A single tyrosine is the only aromatic residue in this site on a DUF3892 domain-containing protein from Paenibacillaceae. It lies on a strand, in a surface that also takes in neighbouring strands, loops and one face of a helix. The binder was a 125-residue nanobody, numbered sequentially here, as is the target, rather than by an antibody scheme.

Target sequence: MIRIFRSTDQLEAIEFADTDAVTIQQIIKFTGKGVTLDYDADGSDRVGIKKDAKSVVLANLGQFIYKTSSNELGVCDYEYLASSC

Starting nanobody: DVQLVESGGGLVNPGGSLRLSCAASGRHAHSRNIGWFRQAPGKEREFVVAILLNGNTHDAVSLEGRFTISRDNAKNTVYLQINSLRPEDTAVYYCASDLWIYDGDGFPESDVDYWGQGTLVTVSS

Predicted structure:
């Protein structure tokens, strides 16, 4: 689900809540980028977003993928978004 | 740091079936998005079918469901079952790893991280 947060820049963000196909499709539509699933070293699920040909944004379950007003992508925890963005 | 080895290609009659195998080895080989592409003579390499880490599958709509992908995690092997073979299915079939999912049915080959060397399927005309 997309949420709007306010700071000096307006942000939109989506949660990587699970690896269900609907969630992955929503992340694809939100980012407009290619998406892949991956594991980190302890076997936890990660989602990768291909920001451009040479850079990837990685998010763990429960993290948020956000867009800045300049359409730059980032990842953070909910608490960081609520307090800093 | 993953190697992909295809096998099972060969000559088949129209209407026949063939099963291709893609054996994956290396780091996290059992937990990757795996797919198949093919390149017919004189054509660009095109997406065929993929199976994702979470078990979901995606296939190219133009292939009318004749291509089925499955995975044997115990063997780190992905299979491509090709049914009702037609002469236009003649191509080199490539296994690909770490595919990126885009909106629609496009899986650009430029975003594939790992490729096998390919296996030739020839359907007699």
């Amino acid at each position: 689900m997309i949420r709007i947060f306010r700071s000096t820049d307006q942000l939109e963000a989506i949660e990587f809540a699970d690896t269900d196909a609907v969630t992955i499709q929503q992340i694809i539509k939100f980012t407009g980028k290619g998406v892949t699933l991956d594991y980190d070293a302890d076997g936890s699920d990660r989602v990768g977003i291909k920001k451009d040909a040479k850079s990837v944004v990685l998010a763990n379950l429960g993290q948020f993928i956000y867009k800045t007003s300049s359409n730059e992508l980032g990842v953070c925890d909910y608490e960081y978004l609520a307090s800093s963005c | 740091d993953v190697q992909l080895v295809e096998s099972g290609g060969g000559l088949v009659n129209p209407g026949g079936s063939l099963r291709l195998s893609c054996a994956a080895s290396g780091r996290h080989a059992h937990s990757r998005n795996i797919g198949w592409f093919r390149q017919a003579p004189g054509k660009e390499r095109e997406f065929v079918v993929a199976i994702l880490l979470n078990g979901n599958t995606h296939d190219a709509v133009s292939l009318e469901g004749r291509f089925t992908i499955s995975r044997d995690n115990a063997k780190n092997t992905v299979y491509l079952q090709i049914n009702s073979l037609r002469p236009e299915d003649t191509a080199v079939y490539y296994c690909a790893s770490d595919l990126w999912i885009y909106d629609g049915d496009g899986f650009p080959e430029s975003d594939v991280d790992y490729w096998g060397q390919g296996t030739l399927v020839t359907v007699s005309s």

Every structure here was computed, and so was every verdict on whether binding rose, fell or held steady.

In the starting model, the binder's Ser31 (CDR1) and Leu53 (CDR2) rested on that tyrosine, the target's Tyr39. From CDR3, Trp100 lay across the strands and Ile101 paired its backbone with target Val35. Substitutions below always refer to the binder, and each candidate was built on and compared with the best so far, the working design.

## Candidate 1

With p.Leu53Ile, p.Asp103Asn and p.Asp111Ile, predicted binding was reduced. Leu53 had touched target Leu37, Asp38 and Tyr39, while the two aspartates formed salt bridges with target Lys29 and Lys50, respectively. Removing both charges may have hurt, but no reliable pose emerged to show it. The starting design stayed.

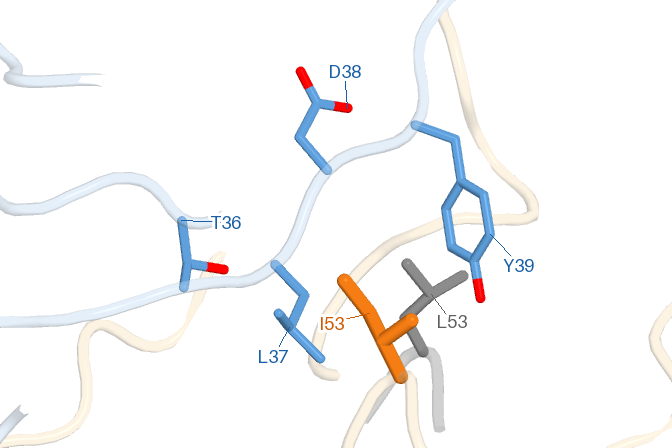
The p.Leu53Ile substitution beside target Leu37, Asp38 and Tyr39, with the old side chain gray, the new one orange and target residues blue. Here and below, any dashes link polar atoms that lie close in one sampled model; only those that persist from model to model count as bonds in the text.

## Candidate 2

Combining p.Asn33Asp, p.Leu99Arg and p.Pro108Tyr made the modelled interaction much stronger, and this became the working design. The new side chains themselves did little visibly: position 33 lost its hydrogen bond to target Thr36, Arg99 only grazed the strand where Leu99 had made a backbone hydrogen bond, and position 108 remained without a stable contact.

Instead, the pose shifted. Binder Ser31 left target Tyr39, and Leu53 left Leu37 and Asp38. The binder's Arg27 now lay against Tyr39, hydrogen-bonded to the Gly43 backbone and formed a salt bridge with Asp45. That anchor plausibly explained the gain, though no single substitution could be credited.

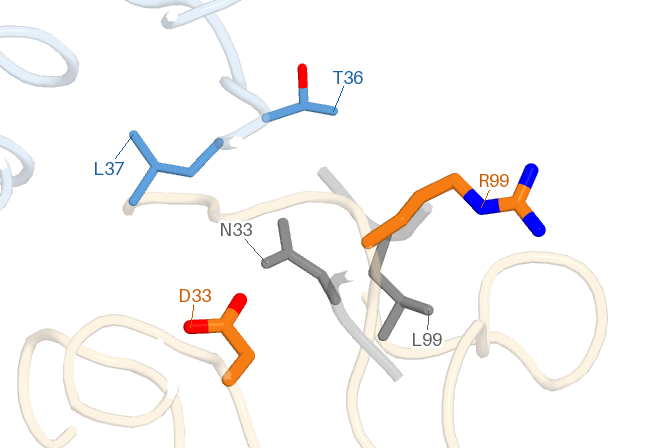
The p.Leu99Arg and p.Asn33Asp substitutions near target Thr36 and Leu37.

## Candidate 3

The trio p.Ser31Asn, p.Arg99Lys and p.Tyr102Phe scored far below the working design and was dropped. Ser31 had hydrogen-bonded to the backbones of target Thr19 and Ala21; asparagine kept only the first bond and touched Leu37. Lys99 made a backbone bond to target Thr36, Phe102 still met Gly34, and binder Ile101 lost contact with Ile24. These modest changes did not clearly explain so large a fall.

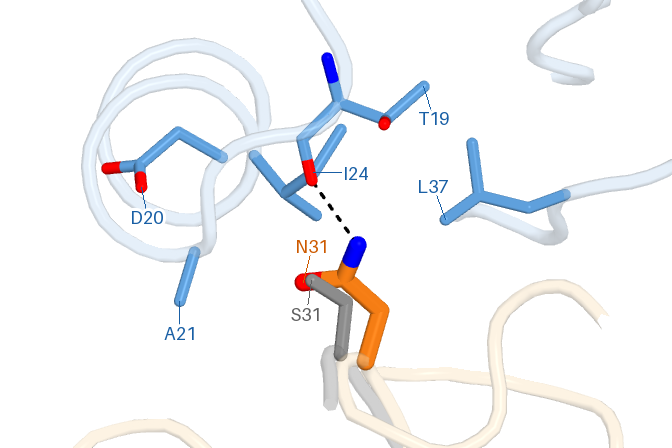
The p.Ser31Asn substitution among target Thr19, Ala21, Ile24 and Leu37.

## Candidate 4

A candidate carrying p.Ala29Ser, p.Ser31Val and p.Gly104Asp outperformed the working design in silico and replaced it. Positions 29 and 104 had no lasting target contact before or after. Val31 traded serine's hydrogen bonds for packing against target Ala21. A small nonpolar side chain may suit this greasy corner, although it was not tested alone.

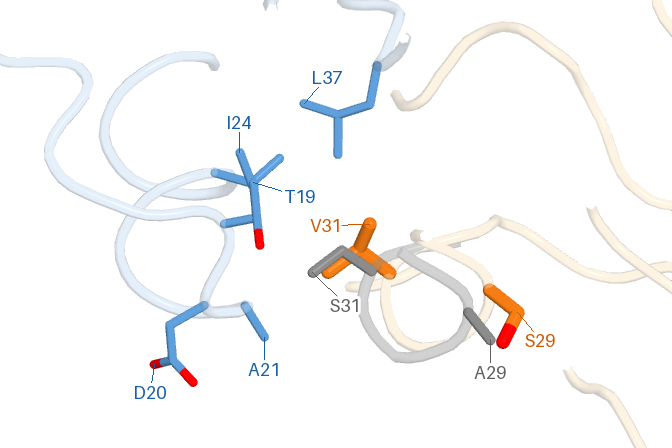
The p.Ser31Val and p.Ala29Ser substitutions near target Thr19, Ala21 and Ile24.

## Candidate 5

Predicted binding improved with p.His30Ser and p.Ser110Gly, and both were carried forward. His30's hydrogen bond to the target Thr19 backbone disappeared, and neither new residue held a contact. Binder His28 left target Asp38, but Val31 gained Ile24 and Leu37, perhaps because a smaller neighbour let CDR1 settle differently.

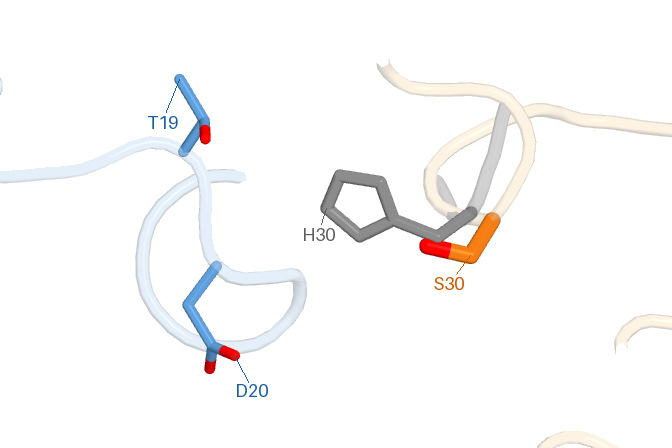
The p.His30Ser substitution beside target Thr19 and Asp20.

## Candidate 6

Together, p.Arg27Gly, p.His28Phe and p.Tyr102Leu greatly weakened the modelled interaction and were discarded. Arg27 and His28 had both bonded to target Asp45, and Tyr102 had hydrogen-bonded to Lys50. None of the new side chains could supply those polar contacts, and the complex had no dependable pose.

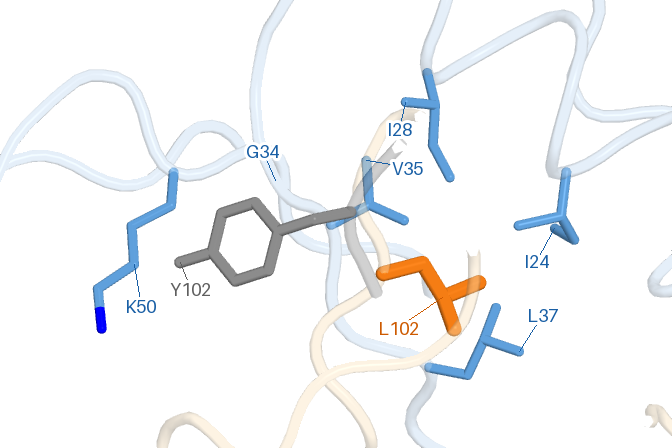
The p.Tyr102Leu substitution near target Gly34, Val35 and Lys50.

## Candidate 7

The set p.Arg27Ser, p.Val31Pro and p.Tyr102Leu scored far below the working design, which stood. No trustworthy pose was found. Serine lacks arginine's reach and charge for target Asp45, leucine lacks the hydroxyl for Lys50, and proline may have distorted the loop where Val31 met Ala21, Ile24 and Leu37.

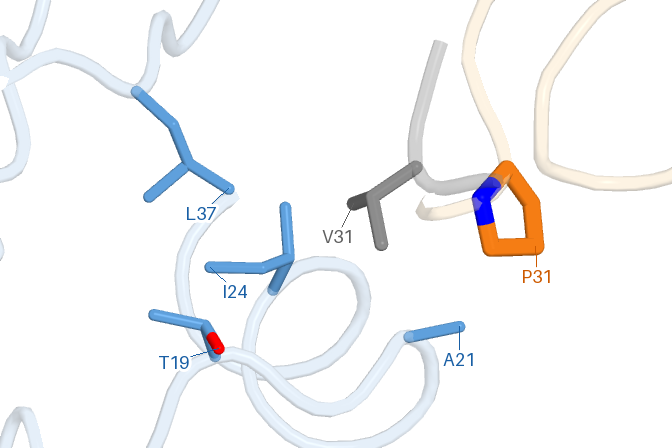
The p.Val31Pro variant laid onto the earlier design's pose, near target Ala21, Ile24 and Leu37.

## Candidate 8

With p.Arg27Asn, p.Val31Asn and p.Trp100Tyr, predicted binding was sharply reduced, and none was kept. Trp100 had spanned target Gly34, Val35, Thr36, Lys50 and Val56. Shrinking that ring, neutralising position 27 and making position 31 polar could each have contributed, but the pose was too uncertain to tell.

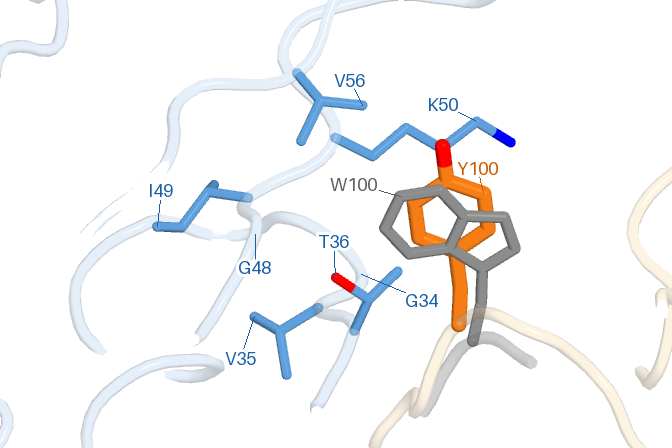
The p.Trp100Tyr substitution over target Gly34, Thr36, Lys50 and Val56.

## Candidate 9

The combination of p.Arg27Ser, p.Leu53Asn and p.Trp100Tyr underperformed heavily in silico and was set aside. Ser27 still touched target Tyr39 but lost Gly43 and Asp45. Asn53 hydrogen-bonded to Gln25 without leucine's packing on Ala21, Ile24 and Gln25, and Tyr100 missed Val56. Binder Val31 also slipped off Ile24 and Leu37. New contacts from binder His28 to Tyr39 and Asp111 to Lys50 apparently could not compensate.

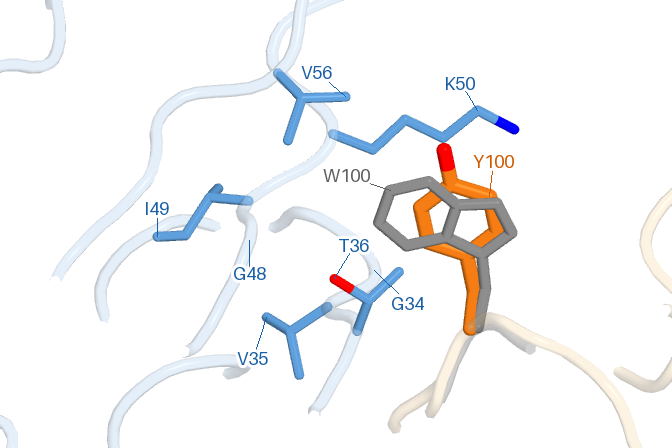
The p.Trp100Tyr substitution with target Val35, Thr36, Lys50 and Val56.

## Candidate 10

The pair p.Arg27Lys and p.Trp100Tyr made the modelled interaction much weaker, so the working design remained. Lysine preserved the contacts with target Tyr39 and Asp45 but not the Gly43 hydrogen bond, while Tyr100 lost Gly34 and Val56. Binder Val31 lost Ile24 and Leu37, and Arg99 lost the backbone bond it had by then formed with Thr36. Keeping a charge and an aromatic ring was not enough, suggesting that exact shape mattered at one or both positions.

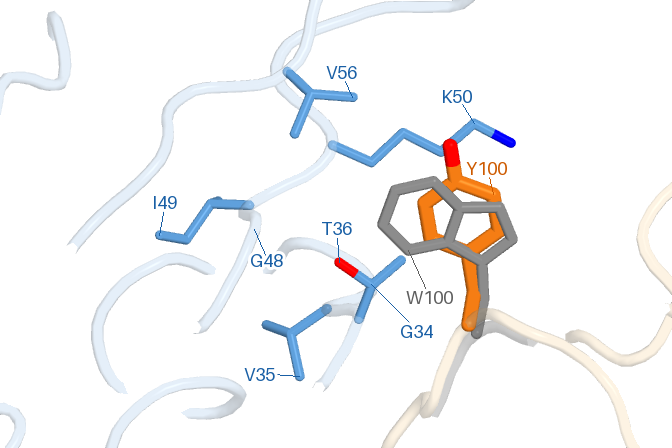
The p.Trp100Tyr substitution against target Gly34, Val35, Thr36 and Lys50.

## Candidate 11

After p.Leu52Tyr, p.Arg99Lys and p.Tyr108Asp, predicted binding was essentially unchanged, and the working design was retained. Positions 52 and 108 made no persistent contact either way. Lys99 kept the bond to target Thr36, which uses the binder's backbone. Binder Val31 lost Ile24 and Leu37, possibly offset by Ile101 reaching Ile24 and Asp111 pairing with Lys50.

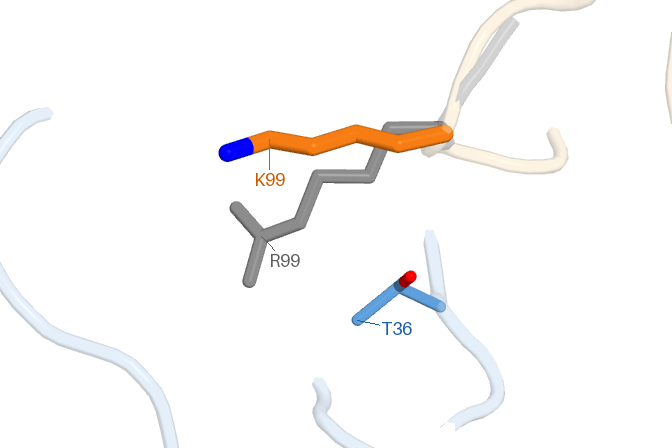
The p.Arg99Lys substitution beside target Thr36.

## Candidate 12

Introducing p.His28Gln, p.Trp100Tyr and p.Ile101Trp gave a candidate that scored far below the working design and went no further. It had no convincing pose. His28 had rested on target Thr19 and Leu37, and Ile101 on Ile28. Tryptophan at 101 may have crowded the backbone pairing with Val35, just as position 100 lost ring area.

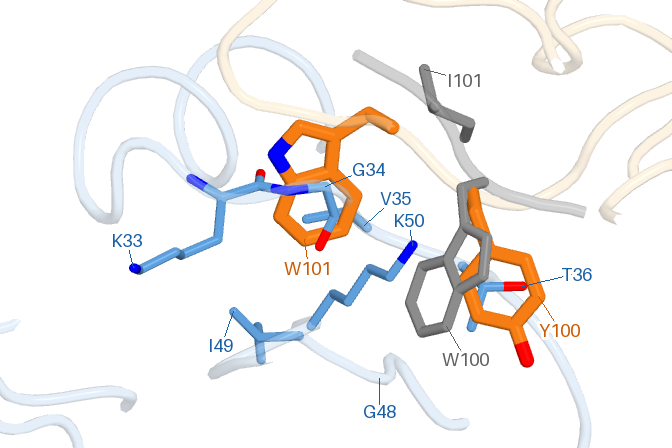
The p.Ile101Trp and p.Trp100Tyr variant laid onto the earlier design's pose, near target Gly34, Val35 and Lys50.

## Candidate 13

Predicted binding was greatly reduced by p.Arg27Met, p.His28Asn and p.Asp103Arg, which were not adopted. Methionine cannot form a salt bridge with target Asp45, and asparagine lacks histidine's ring for packing. Position 103, previously against target Ile28, reversed its charge near Lys29. Without a reliable pose, these remained possible causes only.

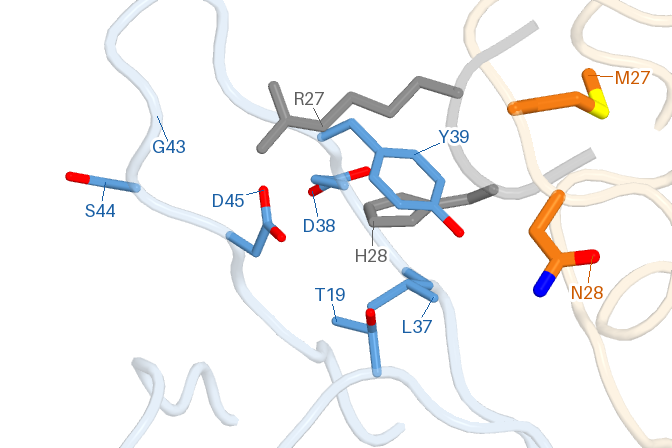
The p.His28Asn and p.Arg27Met substitutions near target Leu37, Tyr39, Gly43 and Asp45.

## Candidate 14

With p.Leu53Val and p.Asp111Lys, the modelled interaction became far weaker, and both were rejected. The pose could not be resolved. Valine may have been too short to cover the target helix as Leu53 had. Asp111 had only brushed target Lys50, but a lysine there could have repelled it.

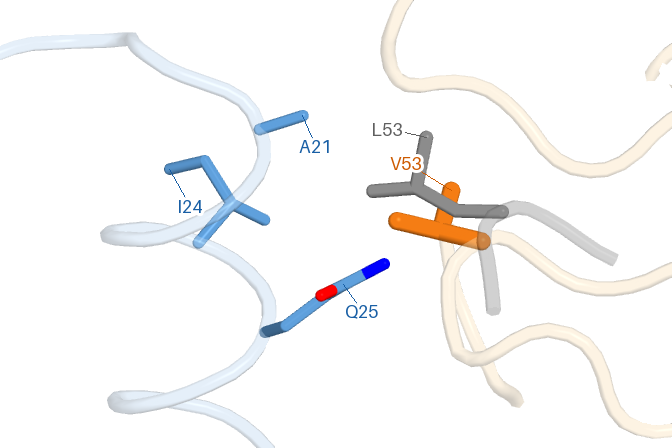
The p.Leu53Val substitution facing target Ala21, Ile24 and Gln25.

## Candidate 15

Pairing p.Leu53Val with p.Ile101Pro yielded a candidate that underperformed by a wide margin in silico and was not kept. No credible pose formed. Besides the shorter side chain at 53, proline lacks a backbone NH and restricts the chain, which probably disturbed the pairing with target Val35.

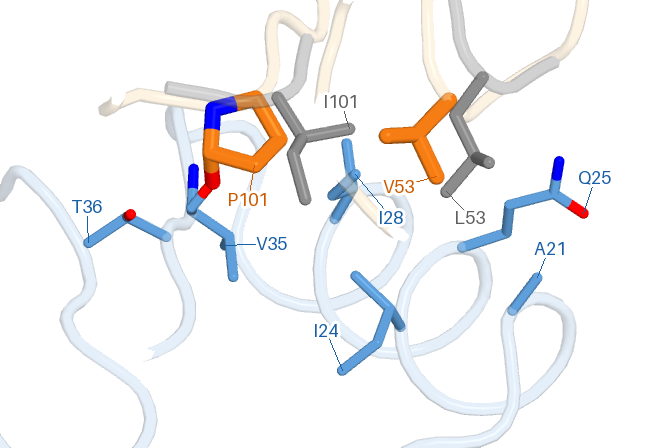
The p.Ile101Pro and p.Leu53Val substitutions near target Ile24, Gln25, Ile28 and Val35.

## Candidate 16

The substitutions p.Trp100Asp and p.Asp111Glu sharply reduced predicted binding, leaving the working design in place. The model settled on no clear pose. The change at 111 was conservative and peripheral, so the likelier cause was replacing the broad ring over target Val35 and Val56 with a small, charged group.

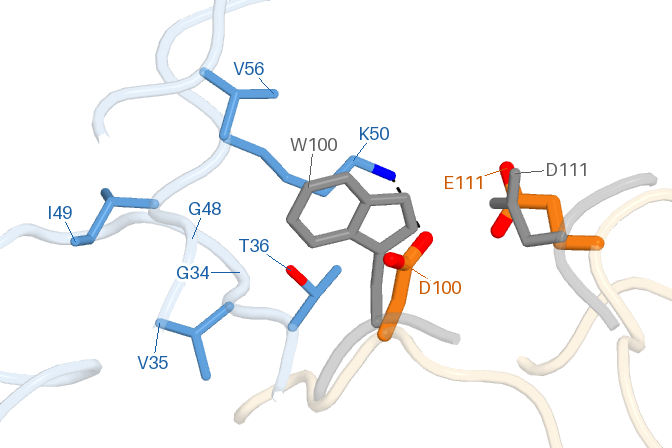
The p.Trp100Asp and p.Asp111Glu substitutions near target Val35, Lys50 and Val56.

## Candidate 17

A candidate with p.His28Phe, p.Arg99Leu and p.Ile101Phe scored far below the working design and was discarded, with no dependable pose. Phenylalanine could not reproduce His28's hydrogen bond to target Asp45 and may have been too bulky at 101. Leu99 had bonded to target Thr36 in the starting design, so it was not inherently incompatible with that contact.

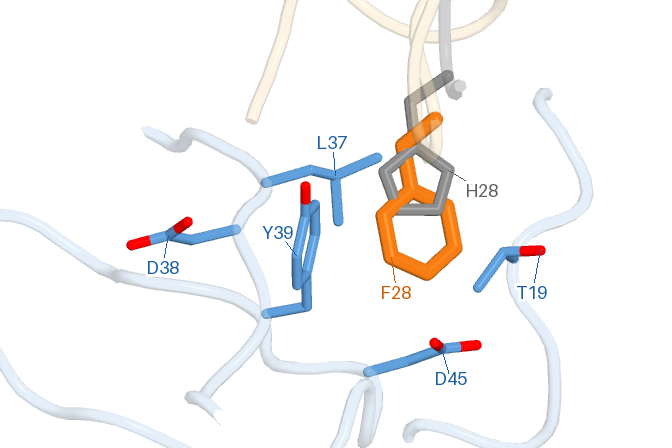
The p.His28Phe substitution among target Thr19, Leu37 and Asp45.

## What the predictions favor

The best design was candidate 5, which scored far above the start and had a confidently predicted interface. It carried p.Ala29Ser, p.His30Ser, p.Ser31Val, p.Asn33Asp, p.Leu99Arg, p.Gly104Asp, p.Pro108Tyr and p.Ser110Gly.

Final nanobody: DVQLVESGGGLVNPGGSLRLSCAASGRHSSVRDIGWFRQAPGKEREFVVAILLNGNTHDAVSLEGRFTISRDNAKNTVYLQINSLRPEDTAVYYCASDRWIYDDDGFYEGDVDYWGQGTLVTVSS

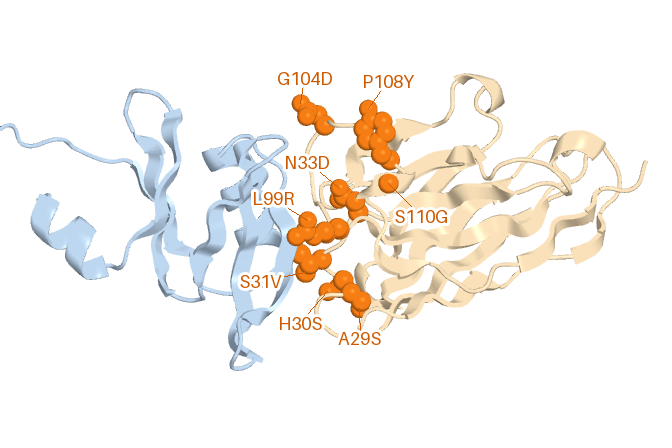
The whole final complex, with the target pale blue, the binder pale orange and side chains that differ from the start as orange spheres.

Because substitutions always came in groups, each preference is an inference. In CDR1, the predictions favor arginine at 27 to engage target Tyr39, Gly43 and Asp45, and histidine at 28 to combine packing with a hydrogen bond to Asp45. They favor a small nonpolar residue at 31 near target Ala21, and leucine at 53 along the helix.

In CDR3, they favor tryptophan at 100 across the target's strands, isoleucine at 101 against Ile28, and tyrosine at 102 to reach Lys50, with the backbones of 99 and 101 free to bond to Thr36 and Val35. Binder positions 52 and 108 appeared tolerant. The changes to avoid are smaller residues at 53 or 100, proline or large rings at 101, loss of the partners for target Asp45, and probably new positive charge near the target's lysines.